The target is the small ribosomal subunit protein uS17c from Magnoliopsida, possibly a single domain of it: MKPVIGMVVSNKMQKSVVVAVDHLFHHKLYNRYVKRTSKFMAHDENNECNIGDRVRLDPSRPLSKRKHWVVAEILKKARIYVPPSAKSSESSTNA

The starting binder is a nanobody: QVQLQESGGGLVQPGGSLRLSCAASGTFEDNSELGWYRQAPGKERELVASIYMYDDIDYAESVEGRFTISRDNVKNTLYLQMNSLKPEDTAMYYCRDELYNSWGQGTQVTVSS

In silico complex, binder last:
């Protein structure tokens, strides 16, 4: 199996995430590419992934029936609203 | 697994422009993320720009507005257009295929009068 890159769509489980992986698919009818999405369950040992993060998944030994992937690297963190207290070191400094 | 070869580096005056190319020995995966990194002497390698698939682009703050990343899926080539170059941009520039964690050998960019 080869690695894949996708976006985290669920992180509700301990040490596990669901990742949506997009592929381009050649559409023969109009000789153009169509995006197809698959979902994989992957191991996130440190619970570092958030919904919207882009991650590389490396294949691994089966960790469970559905979990054959590990999160190898978080390539890009989600762009989400960052409240002033969460974004600012000022809030961390005051705490 | 692809082999990557950078080209287009060189010596340029401040304010000048260069276009880097990264040619692959095979086809980039459609699912891949491709990136340009740089390393100045005595510093850590840093991300300069990345492109996911064909439309999800990110730039380092220090180069935003001056550099443009692009990929050509027909030629399987990654580009970095560098405008308004500064001496601080002097570094060895590397192409990376994030999917396979593959690196090119690098191309030197030197910005000096």
């Amino acid at each position: 199996m080869k690695p894949v890159i996708g976006m985290v769509v669920s992180n509700k489980m301990q040490k596990s995430v669901v990742v949506a992986v997009d592929h381009l698919f050649h559409h023969k009818l109009y000789n153009r590419y169509v995006k197809r999405t698959s979902k994989f369950m992957a191991h996130d040992e440190n619970n570092e992934c958030n919904i919207g993060d882009r991650v590389r998944l490396d294949p691994s030994r089966p960790l469970s029936k559905r979990k054959h992937w590990v999160v190898a690297e978080i390539l890009k963190k989600a762009r989400i609203y960052v409240p002033p207290s969460a974004k600012s070191s000022e809030s961390s400094t005051n705490a | 697994q692809v082999q990557l070869q950078e080209s287009g580096g060189g010596l340029v005056q401040p304010g000048g422009s260069l276009r880097l190319s990264c040619a692959a020995s095979g086809t980039f995966e459609d699912n891949s993320e491709l990136g340009w990194y740089r390393q100045a002497p005595g510093k850590e390698r840093e991300l300069v720009a990345s492109i996911y698939m064909y439309d999800d682009i990110d730039y380092a703050e220090s180069v935003e507005g001056r550099f443009t990343i692009s990929r050509d899926n027909v030629k399987n080539t990654l580009y970095l257009q560098m405008n308004s170059l500064k001496p601080e941009d002097t570094a060895m520039y590397y192409c990376r295929d994030e999917l396979y964690n593959s690196w090119g050998q690098g191309t030197q960019v030197t910005v000096s009068s």

The site spans target strands carrying V4 to G6, A20 to F25, Y33, R54, R56, E73, L75 and K76, along with loop residues K2, P3 and R79. Every structure and outcome described here is computed, and none is measured. Numbering is sequential along each chain and follows no antibody scheme. Mutations are always in the binder, and each design is compared with the parent sequence, the best so far.

Q: What does Y52E/Y100E do to the starting binder?

A: Predicted affinity falls sharply. In the parent, CDR2's Y52 hydrogen-bonds to the backbone of target I5 and rests against I5 and R54, while CDR3's Y100 touches target P3. The mutant has no reliable modelled placement. Glutamates probably replace those rings poorly, though their separate costs are unknown.

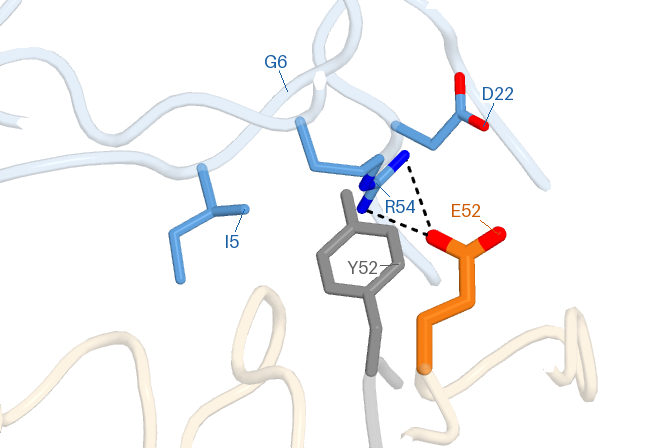
Y52E near target I5, D22 and R54, with the old side chain gray, the new one orange and target residues blue. In every panel, a dashed line is a polar contact in that particular model; the text goes by what most predictions agree on, which may be fewer bonds.

Q: How does M53R, in CDR2, compare?

A: Predicted affinity is essentially unchanged, so the parent stays. Methionine lies against target D22 and L24, whereas arginine hydrogen-bonds to the D22 backbone. Binder D58 also loses its salt bridge to target R79, so gains and losses may cancel.

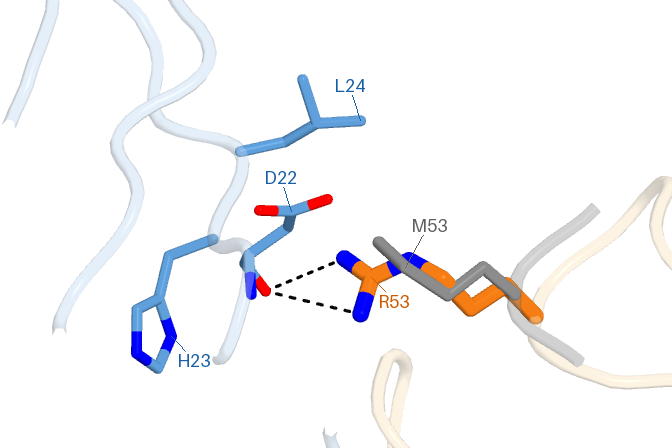
M53R beside target D22, H23 and L24.

Q: What about L99H, in CDR3?

A: It is computed to be very unfavorable. Leucine nestles against target P3, V4 and I5, and with histidine no convincing complex emerges. A polar ring plausibly suits this hydrophobic stretch poorly.

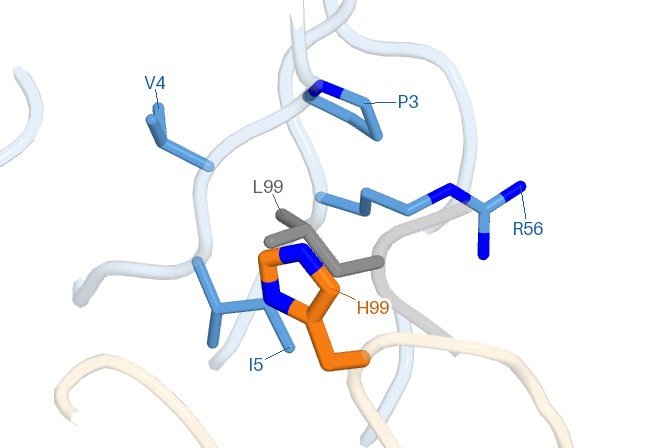
L99H with target P3, V4, I5 and R56.

Q: What follows from N31Y/D56E/Y100M?

A: The predicted effect is strongly negative. In the parent, CDR1's N31 hydrogen-bonds to the target backbone at I5 and D22, D56 pairs with target R54, and Y100 meets target P3. The mutant's placement is uncertain. Tyrosine may not fit where the small amide sits, but the other mutations could contribute.

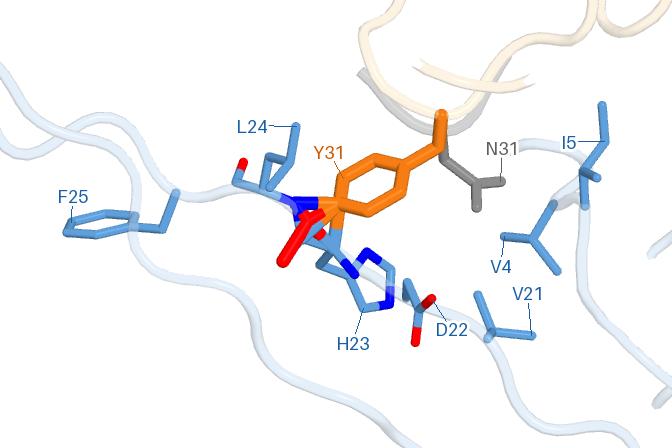
N31Y among target V4, I5 and V21 to F25.

Q: And N31S/D58E/R96A?

A: Predicted affinity falls steeply, leaving no dependable binding geometry. Serine may be too short for N31's hydrogen bonds, alanine cannot keep R96's salt bridge to target E73, and glutamate lengthens the side chain that pairs with target R79. Any of these could matter.

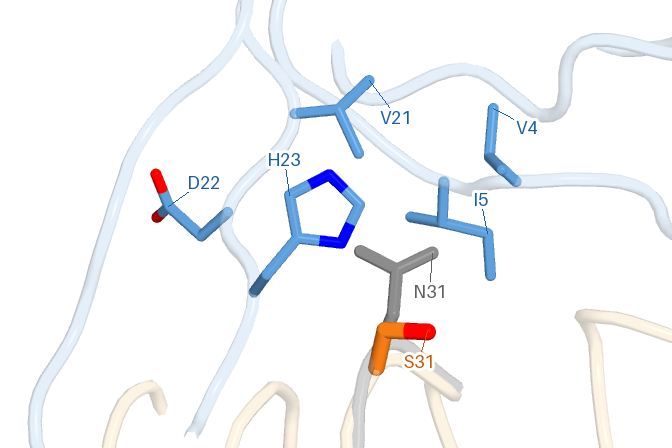
N31S near target I5, D22 and H23.

Q: How does E29D/S32H, in CDR1, fare?

A: Predicted affinity rises, and this becomes the parent sequence. E29's salt bridge to target K2 gives way to a glancing contact, while histidine, like serine before it, only grazes target I5. These contacts do not explain the gain.

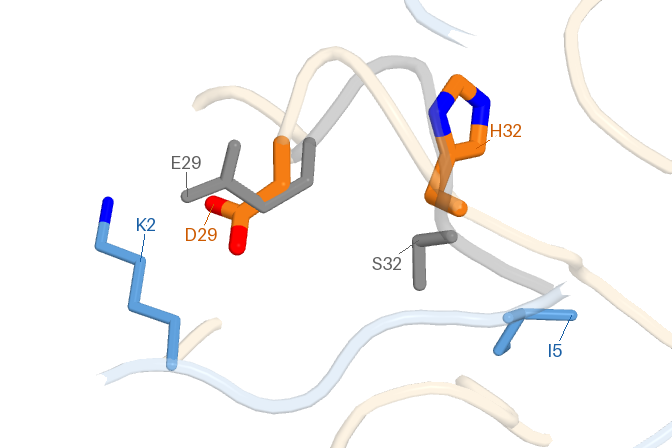
E29D/S32H with target K2 and I5.

Q: What does D29Y/N31Y do to this parent?

A: The pair is computed to be highly unfavorable, and the binder cannot be placed reliably. D29 has little contact with target K2 to lose, whereas N31 bonds to the backbone of target I5 and D22, making its replacement the likelier cause.

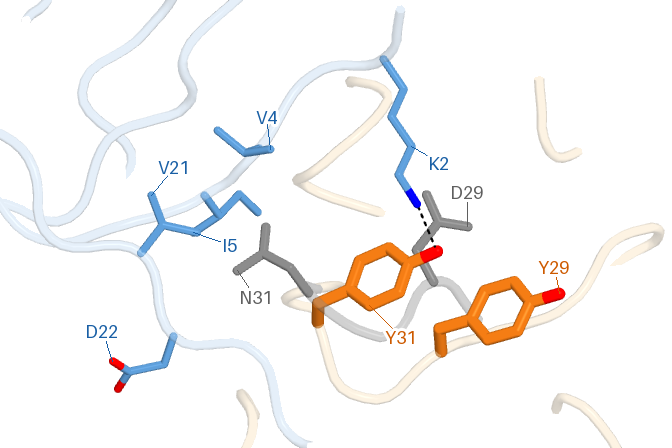
D29Y/N31Y near target K2, I5 and D22.

Q: What happens with D29G/Y52V?

A: Predicted affinity falls a long way, and the docking becomes uncertain. Valine lacks the hydroxyl and ring with which Y52 engages target I5, D22 and R54. That loss probably outweighs D29's slight contact with target K2, although glycine could also loosen the loop.

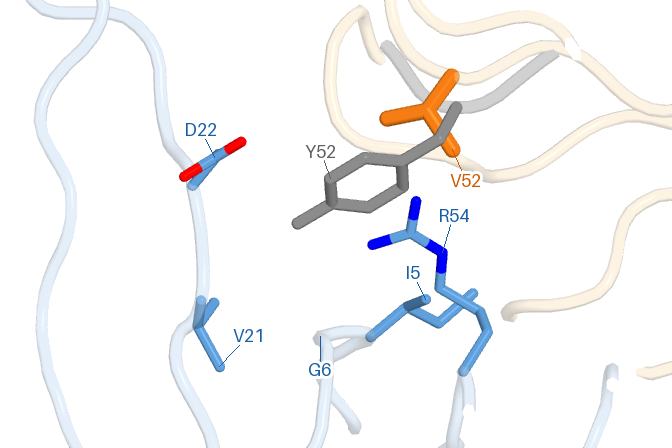
Y52V laid onto the earlier design's pose, with target I5, D22 and R54.

Q: What is the effect of E33Y, in CDR1?

A: The predicted effect is negative. Glutamate lies against target I5 and forms a salt bridge with R54, while the tyrosine variant has no trustworthy pose. In this parent, the lost charge pair seems to go uncompensated.

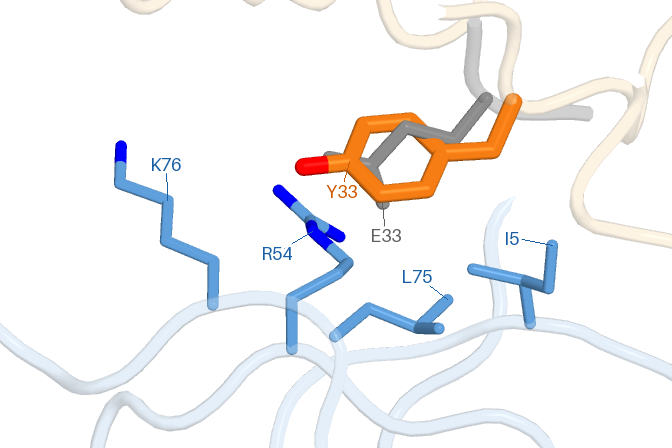
E33Y beside target I5, R54, L75 and K76.

Q: How about E33Y/D58G?

A: Predicted affinity falls relative to the parent. Binder Y33 touches target I5 but loses R54, and glycine gives up D58's salt bridge, here made with target K76. Binder Y100 also leaves target P3. A new contact between binder Y54 and target Y33 apparently cannot make up the difference.

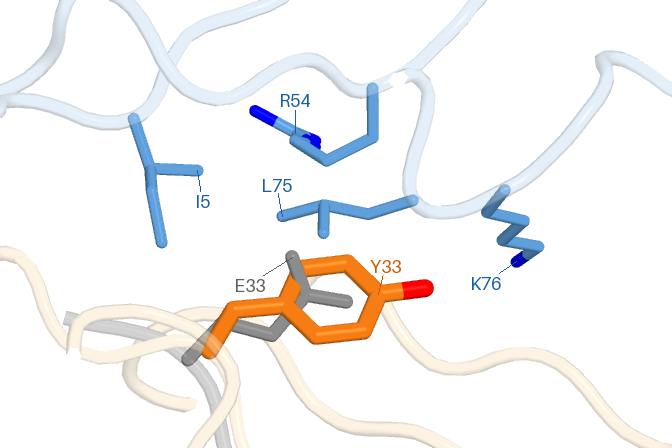
E33Y with target I5, R54, L75 and K76.

Q: What does E98M, in CDR3, bring?

A: It is computed to be favorable and is carried forward. Both residues make a backbone hydrogen bond to target R56 and lean on L75, though binder M53 now loses touch with target H23. Methionine is probably a better neighbor for leucine, and it removes a negative charge that lies near target E73 in the starting design.

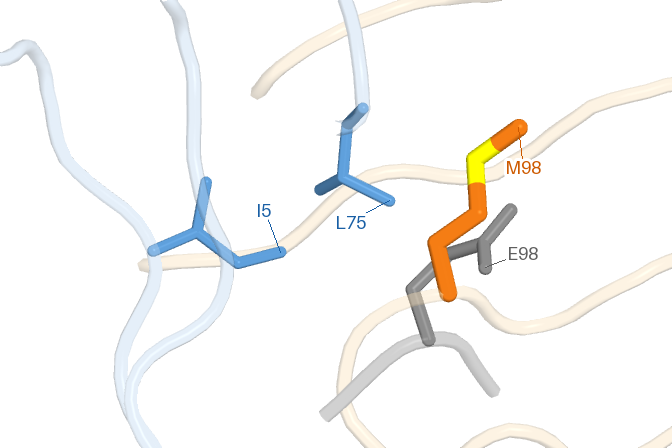
E98M near target I5 and L75.

Q: Where does L99D/N101S lead?

A: Predicted affinity falls drastically, with no credible bound arrangement. N101 only brushes target R56, but L99 covers target P3, V4 and I5. Together with L99H, this suggests that position 99 needs a nonpolar side chain.

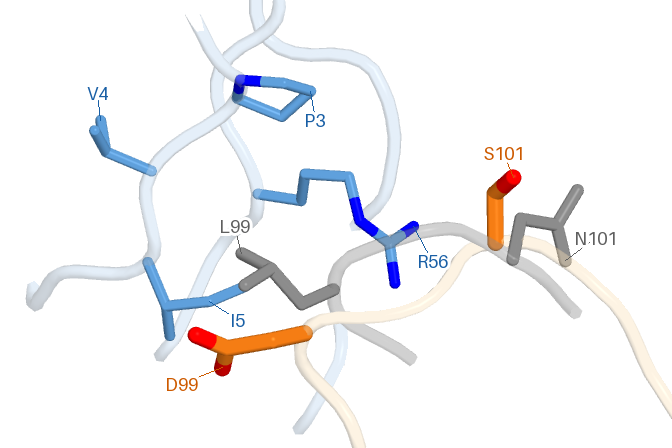
L99D/N101S with target P3, V4, I5 and R56.

Q: What comes of M53N/Y100H?

A: The predicted effect is positive, giving a new parent. N53 hydrogen-bonds to the backbone of target D22 and, unlike the earlier arginine, keeps contact with L24. H100 lets go of target P3. Binder D30 now bonds to target L24 backbone to backbone and reaches F25, while N31 loses its packing against target I5. The fit around target D22 to F25 may supply the gain, but neither mutation is tested alone.

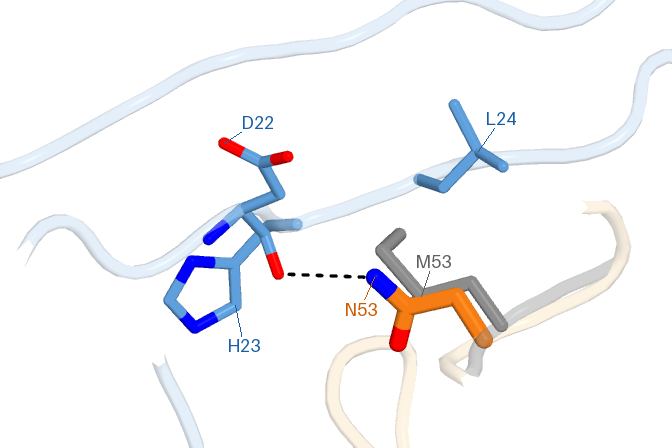
M53N near target D22, H23 and L24, with the old binder laid onto the new pose.

Q: How does H32S/E33Y/Y54V turn out?

A: Predicted affinity rises, and all three mutations are kept. The restored S32 makes no lasting contact. Binder Y33 gives up the salt bridge but lies across target I5, R54 and L75, and V54 retains tyrosine's contacts with target L24 and Y33. Binder N31 settles back against target I5, and framework N73 gains a hydrogen bond to target Y33. Since E33Y is unfavorable in an earlier parent, its effect may depend on the surrounding mutations, or its companions may supply the benefit.

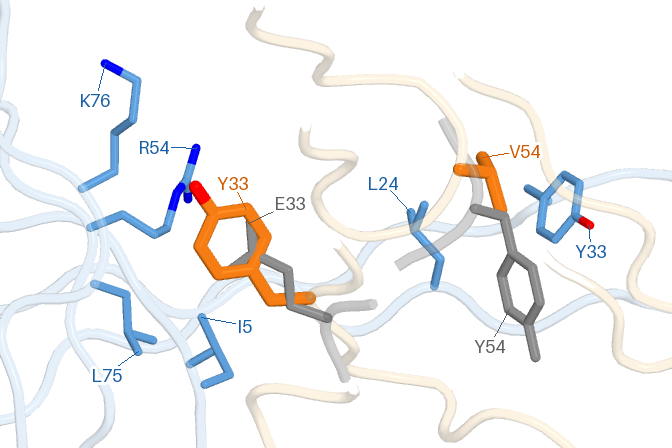
E33Y/Y54V with target I5, L24, Y33, R54 and L75.

Q: What about N31D/M98Y?

A: This design is computed to be very unfavorable, and its placement is unresolved. Aspartate matches N31's size, but its side chain cannot donate hydrogen bonds to the backbone of target I5 and D22. Tyrosine might also crowd target L75 where M98 fits.

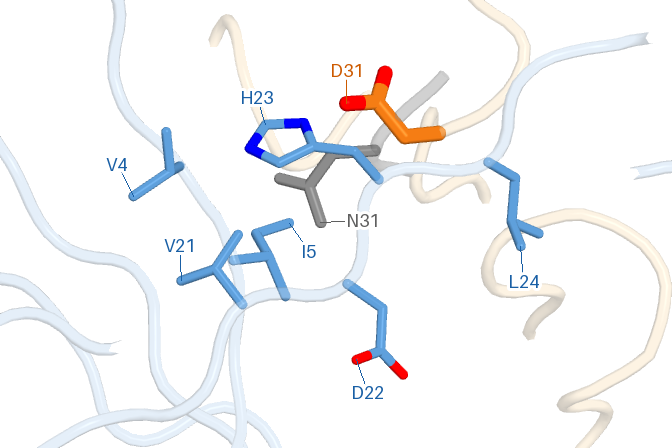
N31D near target I5, D22 and H23.

Q: What does N31G/D58Y do?

A: Predicted affinity falls heavily. Glycine loses the hydrogen bonds to target I5 and D22, whereas Y58 still touches target K76 as aspartate does. Binder D30 rearranges its bonds, Y52 loses packing against target D22, and L47 leaves target K76. The missing amide is the likeliest cause, though it is not isolated.

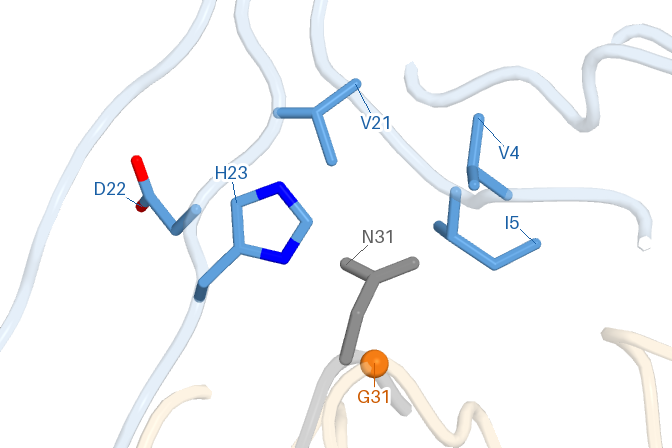
N31G beside target I5, D22 and H23.

Q: How does R96W, in CDR3, fare?

A: The predicted effect is strongly negative. Arginine forms a salt bridge with target E73 despite the nearby positive charge of target R56, while tryptophan finds no stable partner. Binder M98 loses its backbone bond to R56, and L47 and V54 part from target K76 and Y33, respectively. New contacts with target G6, L24 and Y33 apparently do not compensate.

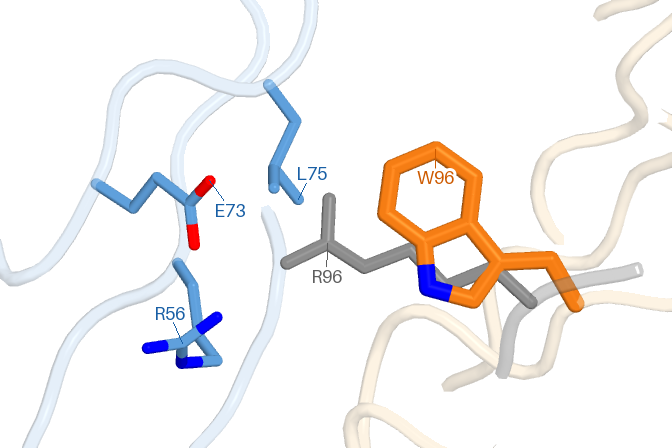
R96W with target R56, E73 and L75.

The best design carries E29D/E33Y/M53N/Y54V/E98M/Y100H, and its predicted affinity is far above that of the start: QVQLQESGGGLVQPGGSLRLSCAASGTFDDNSYLGWYRQAPGKERELVASIYNVDDIDYAESVEGRFTISRDNVKNTLYLQMNSLKPEDTAMYYCRDMLHNSWGQGTQVTVSS

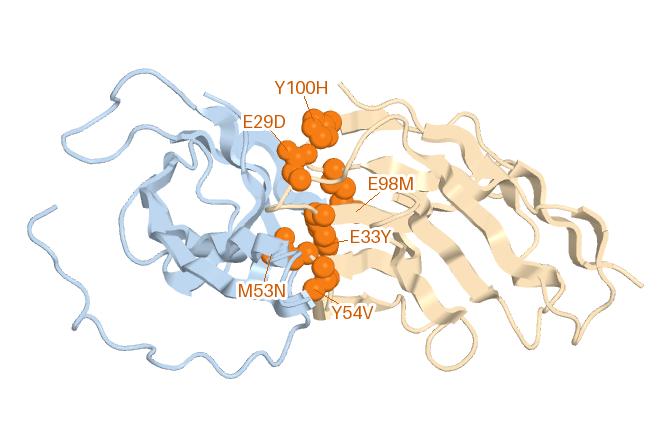
The final complex, with the target pale blue, the binder pale orange and side chains that differ from the start as orange spheres.

The predictions favor a binder that hydrogen-bonds to this target's exposed backbone. Asparagine at 31 and tyrosine at 52 reach target I5 and D22, asparagine at 53 also bonds to D22, and the main chain at 30 pairs with target L24. Around these bonds they favor nonpolar contact: leucine at 99 against target P3 to I5, and methionine at 98 against target L75. Tyrosine at 33 is favored only in the later background that includes S32 and V54. Arginine at 96 pairs with target E73, and the best design also keeps aspartate at 56 opposite target R54.

The predictions argue against polar or charged residues at 99 and tryptophan at 96. Every design that replaces N31 or Y52 also loses much predicted affinity, although each carries other mutations too. Positions 32 and 100 make no steady contact in the best design and appear to leave more freedom.